The target, a DUF86 domain-containing protein from Limnospira, presents a largely helical site where leucine, isoleucine and valine lie among charged and polar side chains. A binder, here a nanobody, has to cover the greasy surface while compensating any polar group it takes away from water. All structures and changes in binding described here come from computation, and none has been measured.

Target sequence: MAKDKQALIDILKAIQQIISYVEDIKKEDLQQDDEKQAAILYRIIIVGEATKRLSPEFRQQYPMIPWREMAGLRDVAWH

Starting nanobody: QVQLVESGGGLVQAGGSLRLSCAVSGRTFPLYASGWFRQAPGKEREFVAGISMTGYTTYVADSAKGRFTISRDNAKNSVYLQMDSLKPEDTALYYCAALFLSLLGFGRREEEYDYWGQGTQVTVSS

This is the structural model for those sequences.
Amino acid sequence: MAKDKQALIDILKAIQQIISYVEDIKKEDLQQDDEKQAAILYRIIIVGEATKRLSPEFRQQYPMIPWREMAGLRDVAWH
Amino acid sequence: QVQLVESGGGLVQAGGSLRLSCAVSGRTFPLYASGWFRQAPGKEREFVAGISMTGYTTYVADSAKGRFTISRDNAKNSVYLQMDSLKPEDTALYYCAALFLSLLGFGRREEEYDYWGQGTQVTVSS
């Protein structure tokens, strides 16, 4: 319960930070901005790691959310 | 500059198989979903298959369901279309496309994709 709550907070905070980085930039400009790329990739890793910390019971309560895709974000971002 | 390069096309007899590859190169943000499209002579370009950036979610159009399989190898930055039980109506120019920052899915319409390859010809003889 408390572990799930903290993981959710981490996910939501990271997502909001990603939105903040991309809201005023074009995708082609992002490809030339190493600093923003690194900042976004780091938060994507946080989302993936935090998703893995959620209990199976919590994730089963929300089967409409693509938990497997979210957890996999860490592995894709590392490459 | 982002580049997509298709390969693996060619001439094959009906019932045969081909494996198309799409290599994504250049300086690019590493997170992308991908799709395969095709365009037969005199027809509009149509969606064939899509794959999420993790590879966990895929879709194959009804015309190719059960015959084509999309996959990816993120370590090689490549996407594949395995085409089995080929029919003459599969004859087309096949295009690979990439949609960057599509974290959880992929597009089914061509206008949703950011980058495109030049196409590879698949010709299926009867």
């Amino acid at each position: 319960m408390a572990k799930d709550k903290q993981a959710l907070i981490d996910i939501l905070k990271a997502i909001q930070q990603i939105i903040s980085y991309v809201e005023d930039i074009k995708k082609e400009d992002l490809q030339q901005d190493d600093e923003k790329q690194a900042a976004i990739l780091y938060r994507i890793i946080i989302v993936g790691e935090a998703t893995k910390r959620l209990s199976p019971e919590f994730r089963q309560q929300y089967p409409m959310i693509p938990w497997r895709e979210m957890a996999g974000l860490r592995d894709v971002a590392w490459h | 500059q982002v580049q997509l390069v298709e390969s693996g096309g060619g001439l094959v007899q009906a019932g045969g198989s081909l494996r198309l590859s799409c290599a994504v190169s250049g300086r690019t943000f590493p997170l992308y979903a991908s799709g395969w499209f095709r365009q037969a002579p005199g027809k509009e370009r149509e969606f064939v298959a899509g794959i999420s950036m993790t590879g966990y979610t895929t879709y194959v159009a009804d015309s190719a369901k059960g015959r084509f399989t999309i996959s990816r190898d993120n370590a090689k930055n490549s996407v594949y279309l395995q085409m089995d039980s080929l029919k003459p109506e599969d004859t087309a120019l096949y295009y690979c496309a990439a949609l960057f920052l599509s974290l959880l899915g992929f597009g089914r319409r061509e206008e949703e994709y950011d980058y495109w390859g030049q196409g590879t010809q698949v010709t299926v003889s009867s």

Residues are numbered sequentially along each chain, without an antibody numbering scheme. Mutations are always in the nanobody, mostly in its binding loops, CDR1 to CDR3. Each trial is compared with the parent sequence, the best design up to that point.

Trial 1. In CDR2, Tyr56 rests against the target's Arg68 and Glu69. What does Y56H do?

Prediction: The variant ranks lower, and the model cannot place it confidently. Histidine's smaller, more polar ring probably covers the carbon stems of those charged residues less well.

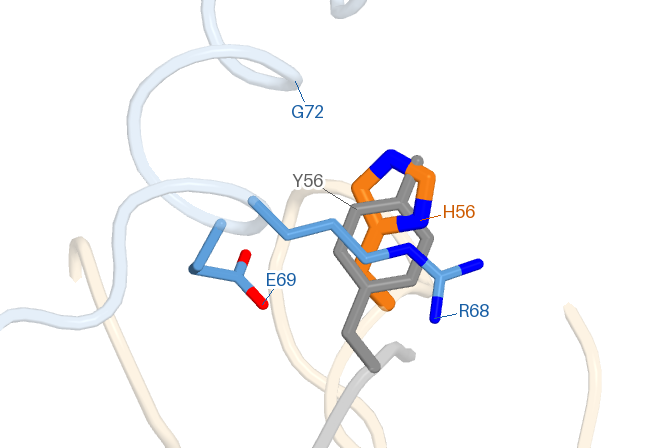
Y56H beside target Arg68, Glu69 and Gly72, with the old side chain gray, the new one orange and target residues blue. The close-ups each come from a single predicted structure, whose polar contacts are dashed; only those that persist from model to model count as bonds in the text.

Trial 2. In CDR3, Leu99 grazes the target's Lys27, while Asp114 forms a salt bridge with it. How do L99W and D114Y fare together?

Prediction: Computed affinity decreases, and no reliable pose emerges. Losing the charge pair or crowding the loop with large rings could each be responsible.

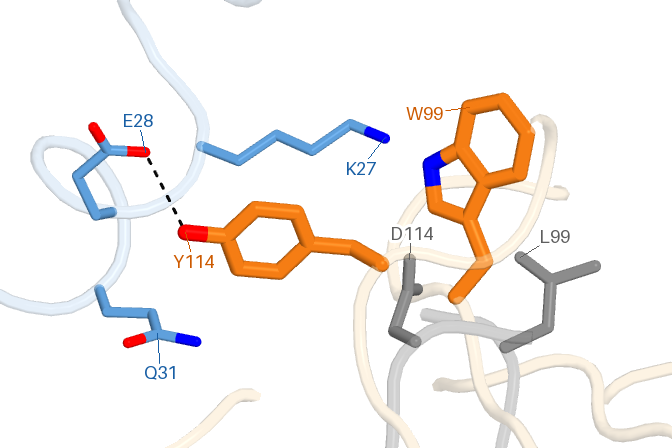
L99W and D114Y with target Lys27, Glu28 and Gln31.

Trial 3. Y56Q puts a flexible amide where tyrosine lies on the target's Arg68 and Glu69. How does it compare?

Prediction: By the model, binding is less likely, and the pose is uncertain. Both glutamine and histidine can hydrogen-bond, so their results suggest that tyrosine's broad ring is what counts.

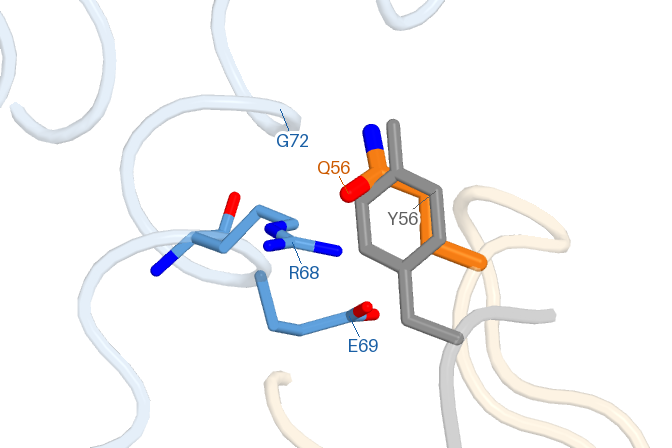
Y56Q near target Arg68, Glu69 and Gly72.

Trial 4. Thr28 in CDR1 only brushes the target's Gln31. What follows from T28F?

Prediction: Modelled affinity increases greatly, and T28F enters the parent sequence. The ring lies against target Asp34, Gln37 and Ala38, probably burying helix surface that threonine cannot reach. The loop resettles: binder Pro30 meets target Val76, while binder Phe29 leaves target Gln37 and Ile40.

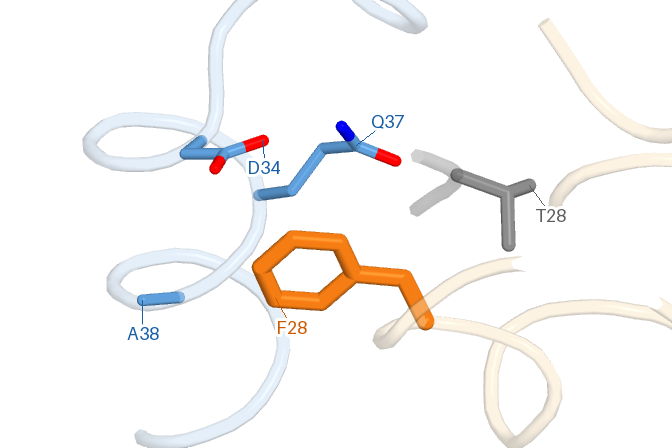
T28F with target Asp34, Gln37 and Ala38, the earlier binder overlaid on the variant's pose.

Trial 5. Tyr32 in CDR1 makes only glancing contact with the target's Gln31. What is the effect of Y32E?

Prediction: The mutation is computed to be strongly unfavorable. Glutamate finds no lasting partner, and binder Phe28 loses target Asp34 and Ala38. Exchanging a ring for a negative charge may disturb the loop that positions Phe28.

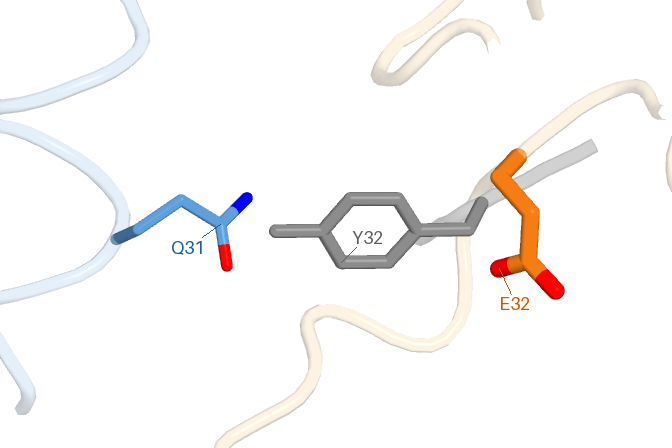
Y32E and target Gln31.

Trial 6. Thr54 in CDR2 hydrogen-bonds to the target's Glu69 and also touches its Gly72, Leu73 and Val76. How does T54Y rank?

Prediction: It ranks far lower, with no trustworthy pose. Glycine lets a partner approach a helix closely, and tyrosine probably cannot fit there or put its hydroxyl where threonine's sits.

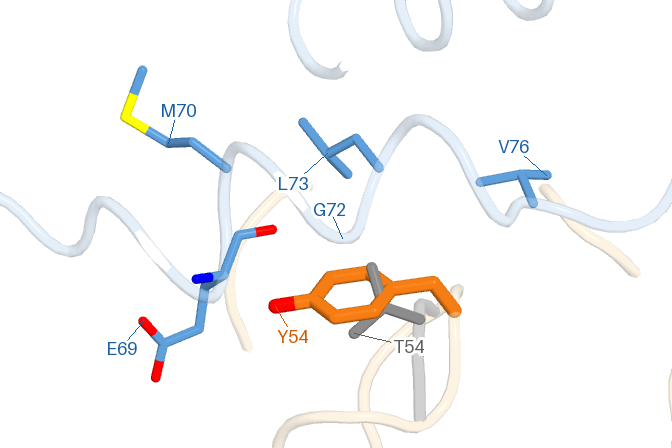
T54Y among target Glu69, Met70, Gly72, Leu73 and Val76.

Trial 7. Phe28 covers the target's Asp34, Gln37 and Ala38. What happens with F28L?

Prediction: Expected affinity is much lower. Leucine keeps target Gln37 but shifts toward Leu30 and Leu41, leaving Asp34 and Ala38. Hydrophobicity alone seems insufficient, and the ring's flat shape and reach probably matter.

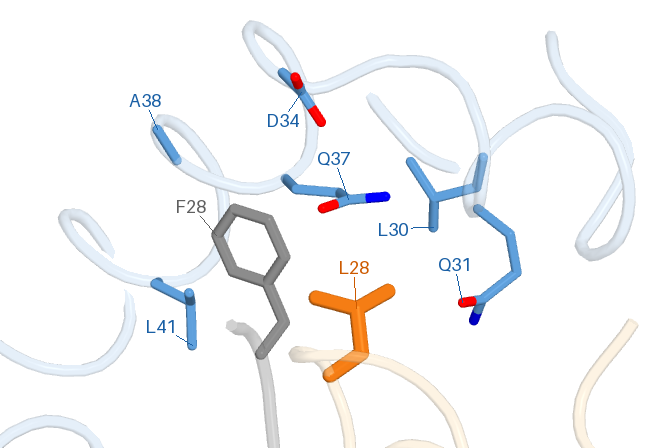
F28L with target Leu30, Gln31, Asp34, Gln37, Ala38 and Leu41.

Trial 8. Ser52 and Thr54 in CDR2 both hydrogen-bond to the target's Glu69. What comes of combining S52R and T54V?

Prediction: The model finds binding much less likely and settles on no clear pose. Arginine could pair with glutamate but may be too long here, while valine keeps threonine's shape without its hydroxyl. Their effects cannot be separated.

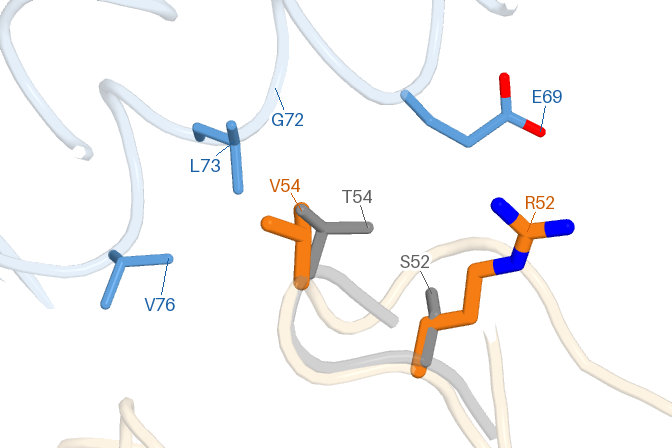
S52R and T54V beside target Glu69, Gly72, Leu73 and Val76.

Trial 9. Leu101 in CDR3 leans on the target's Ile40. How does L101R fare?

Prediction: Computed affinity decreases sharply, and the complex has no dependable arrangement. A likely cause is the cost of pushing a charge against hydrophobic surface.

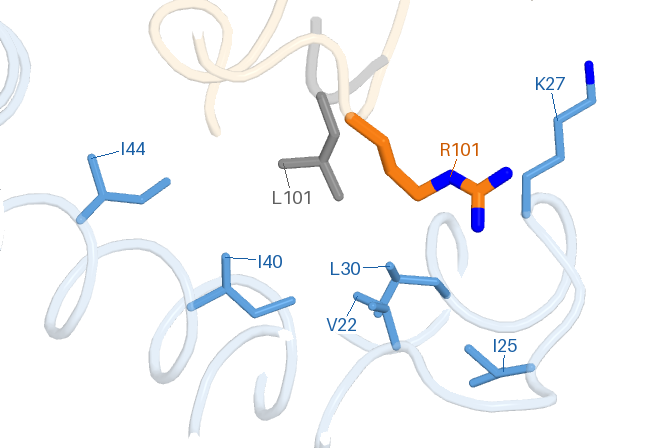
L101R with target Val22, Ile25, Lys27, Leu30, Ile40 and Ile44.

Trial 10. The binder's Arg27, in CDR1, makes a salt bridge with the target's Asp34. What does R27K do?

Prediction: The ranking is essentially unchanged, and the parent sequence stays. Lysine hardly contacts Asp34, suggesting that a close salt bridge adds little here, at least while the positive charge remains.

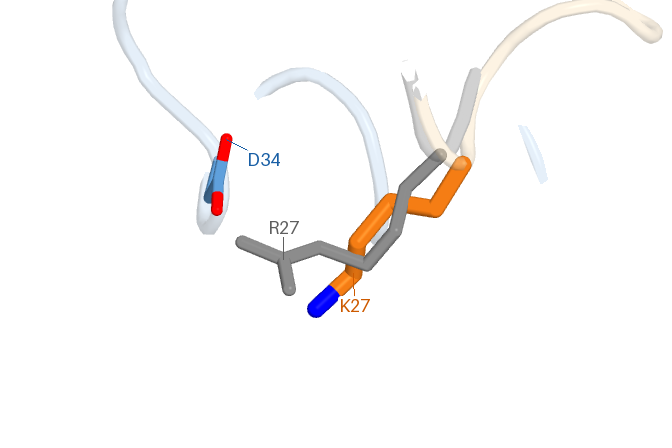
R27K and target Asp34.

Trial 11. In CDR3, Phe100 lies on the target's Lys27, Leu30 and Gln31, and Leu101 on its Ile40. How do F100M and L101F compare?

Prediction: The pair is computed to be highly unfavorable. Methionine loses target Leu30, although the new phenylalanine reaches Val22 and Leu30 as well as Ile40. The contacts do not explain so large a drop, and neither mutation is isolated.

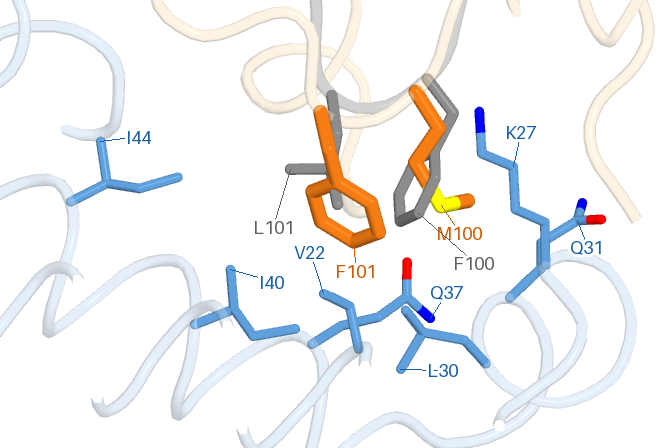
F100M and L101F among target Val22, Lys27, Leu30, Gln31, Gln37, Ile40 and Ile44.

Trial 12. Y32H changes the tyrosine that skims the target's Gln31. Where does it rank?

Prediction: It ranks about level with the parent sequence and is not kept. Histidine, like glutamate earlier, holds no target contact, so the difference between them may lie in keeping a ring or avoiding a negative charge.

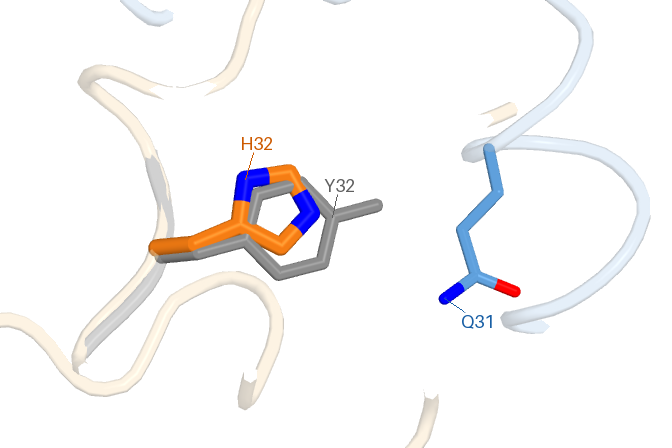
Y32H near target Gln31.

Trial 13. The binder's Arg27 pairs with target Asp34, and its Ser52 hydrogen-bonds to target Glu69. What results from R27K with S52L?

Prediction: Predicted affinity is far lower. Lysine makes the salt bridge here, but leucine merely rests against Glu69, and binder Leu104 loses contact with that glutamate. Since R27K alone is neutral, S52L is the likely cause, replacing a hydrogen bond with greasy bulk.

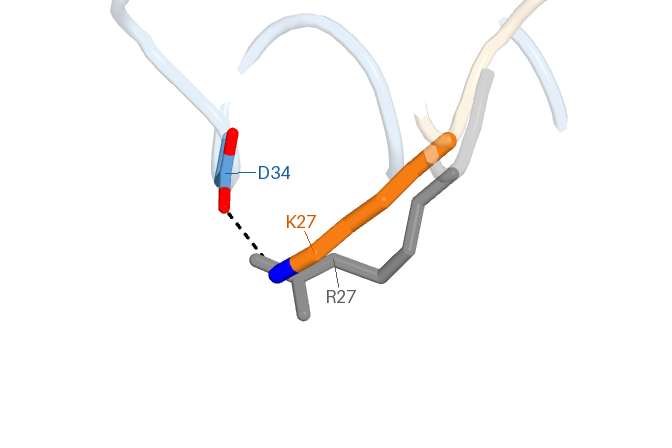
R27K beside target Asp34.

Trial 14. Met53 in CDR2 lightly touches the target's Ile44, Glu69, Leu73 and Val76, and Leu103 in CDR3 contacts its Ile44. What do M53I and L103I do?

Prediction: Modelled affinity increases, and both join the parent sequence. Ile53 settles onto target Leu73 and Val76, while Ile103 spans target Ile44 and Leu73. Stiffer, branched side chains may fit this hydrophobic patch more snugly, though the credit belongs to the pair.

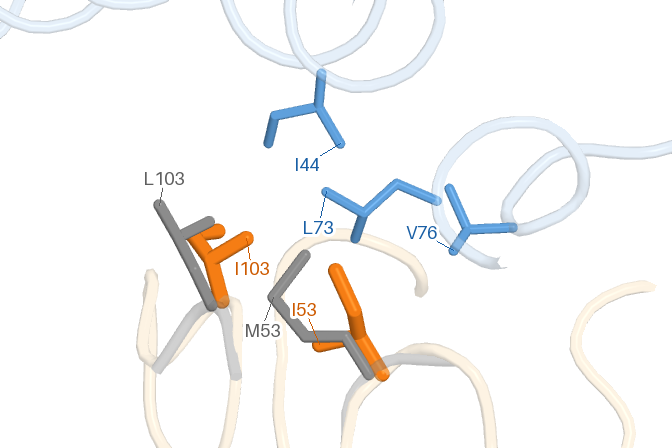
M53I and L103I with target Ile44, Leu73 and Val76.

Trial 15. The binder's Leu31, in CDR1, sits against the target's Gln37 and Leu41. What follows from L31H?

Prediction: Binding is far less likely by the model, which gives no convincing pose. Histidine's polar ring is probably a poor partner for Leu41.

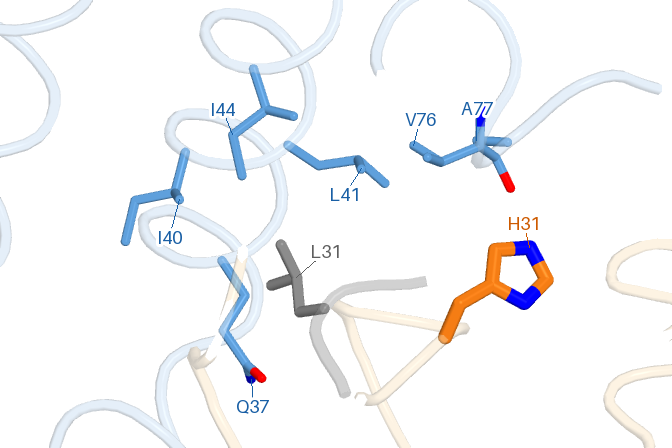
L31H overlaid on the parent's pose, with target Gln37, Ile40, Leu41, Ile44, Val76 and Ala77.

Trial 16. In CDR3, Leu99 has no stable target contact, while Tyr115 touches and hydrogen-bonds to the target's Gln31. How do L99E and Y115S fare?

Prediction: The variant ranks higher and becomes the parent sequence. Neither new residue holds onto the target, but binder Tyr32 and Asp114 now hydrogen-bond to target Gln31, and binder Gln1 rests against it. The benefit seems indirect, perhaps from room freed around that glutamine, and cannot be assigned to either mutation.

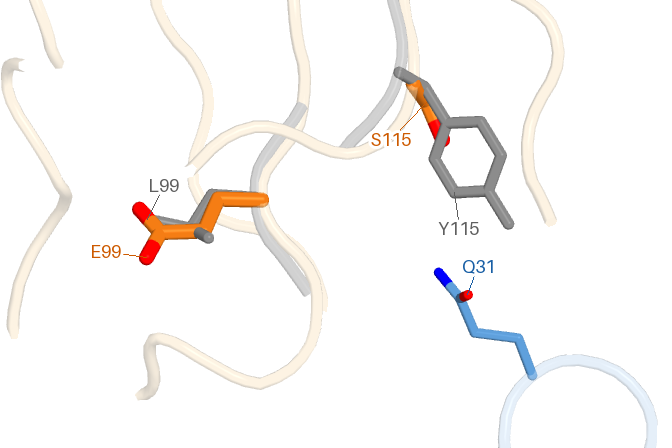
L99E and Y115S with target Gln31.

Trial 17. In CDR3, Ile103 contacts the target's Ile44 and Leu73, and Asp114 hydrogen-bonds to its Gln31. What is the effect of I103S with D114N?

Prediction: Expected affinity is lower. Serine loses hold of the hydrophobic patch, and asparagine only grazes Gln31. Either loss could account for the result.

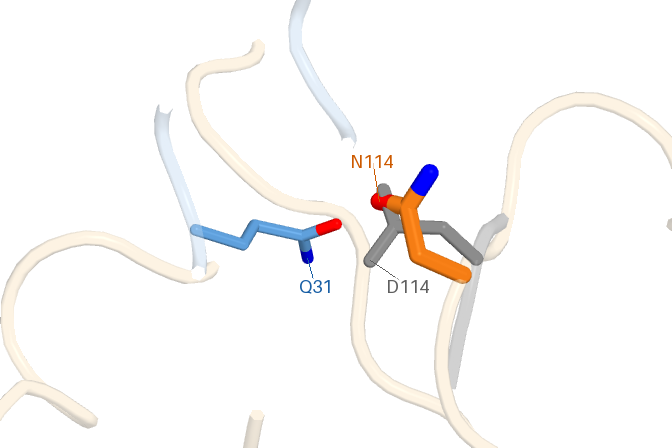
D114N and target Gln31.

Trial 18. Phe28 lies across the target's Asp34, Gln37 and Ala38, and Leu104 in CDR3 touches its Glu69. How do F28I and L104F rank?

Prediction: They rank much lower. Isoleucine retains only target Gln37, while Phe104 moves to target Met70 and Leu73. The retreat at position 28 echoes F28L, although L104F may also contribute.

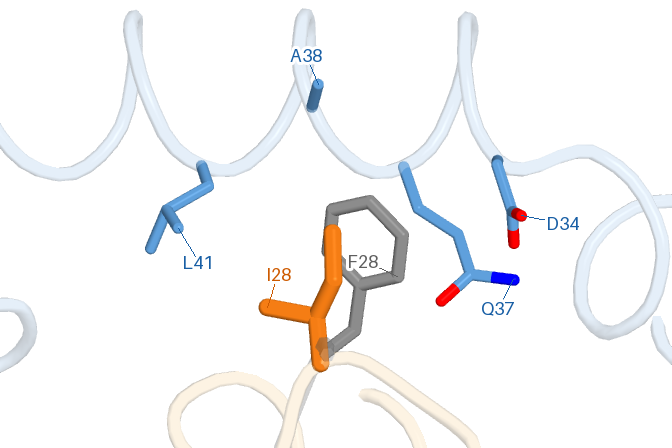
F28I with target Asp34, Gln37, Ala38 and Leu41.

Trial 19. Tyr32 hydrogen-bonds to the target's Gln31, and Ser52 to its Glu69. What comes of Y32F with S52T?

Prediction: Computed affinity is about the same, and neither mutation is adopted. Threonine preserves the bond to Glu69. Phenylalanine still touches Gln31, though its own position and binder Asp114 no longer hydrogen-bond there. Keeping a ring at 32 and a small hydroxyl at 52 appears sufficient.

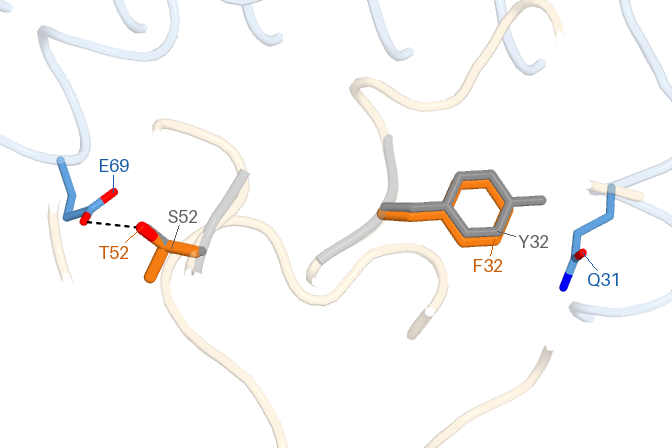
S52T and Y32F with target Gln31 and Glu69.

The best design overall is the one from trial 16, carrying T28F, M53I, L99E, L103I and Y115S. It ranks far above the starting nanobody, and its interface is modelled with confidence.

Final nanobody: QVQLVESGGGLVQAGGSLRLSCAVSGRFFPLYASGWFRQAPGKEREFVAGISITGYTTYVADSAKGRFTISRDNAKNSVYLQMDSLKPEDTALYYCAAEFLSILGFGRREEEYDSWGQGTQVTVSS

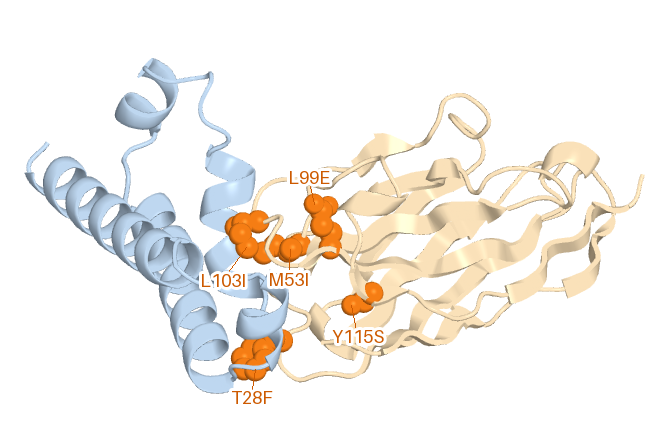
The whole final complex, with the target pale blue, the binder pale orange and side chains that differ from the start as orange spheres.

Against this target, the predictions favor closely fitted nonpolar side chains alongside small hydrogen-bond donors. In CDR1, they favor phenylalanine at 28 over target Asp34, Gln37 and Ala38, and leucine at 31 against target Leu41. Isoleucines at binder 53 and 103, tested together, suit the target's Ile44, Leu73 and Val76. Target Glu69 is best served by small hydroxyl side chains at binder 52 and 54, supported by Thr57, with Tyr56 covering it and target Arg68. In CDR3, the favored design keeps Phe100 and Leu101 and pairs Glu99 with Ser115.

The model tolerates lysine at binder 27 and other rings at 32. It disfavors aliphatic replacements for Phe28, bulk at 52 or 54, histidine or glutamine at 56, histidine at 31, glutamate at 32 and arginine at 101.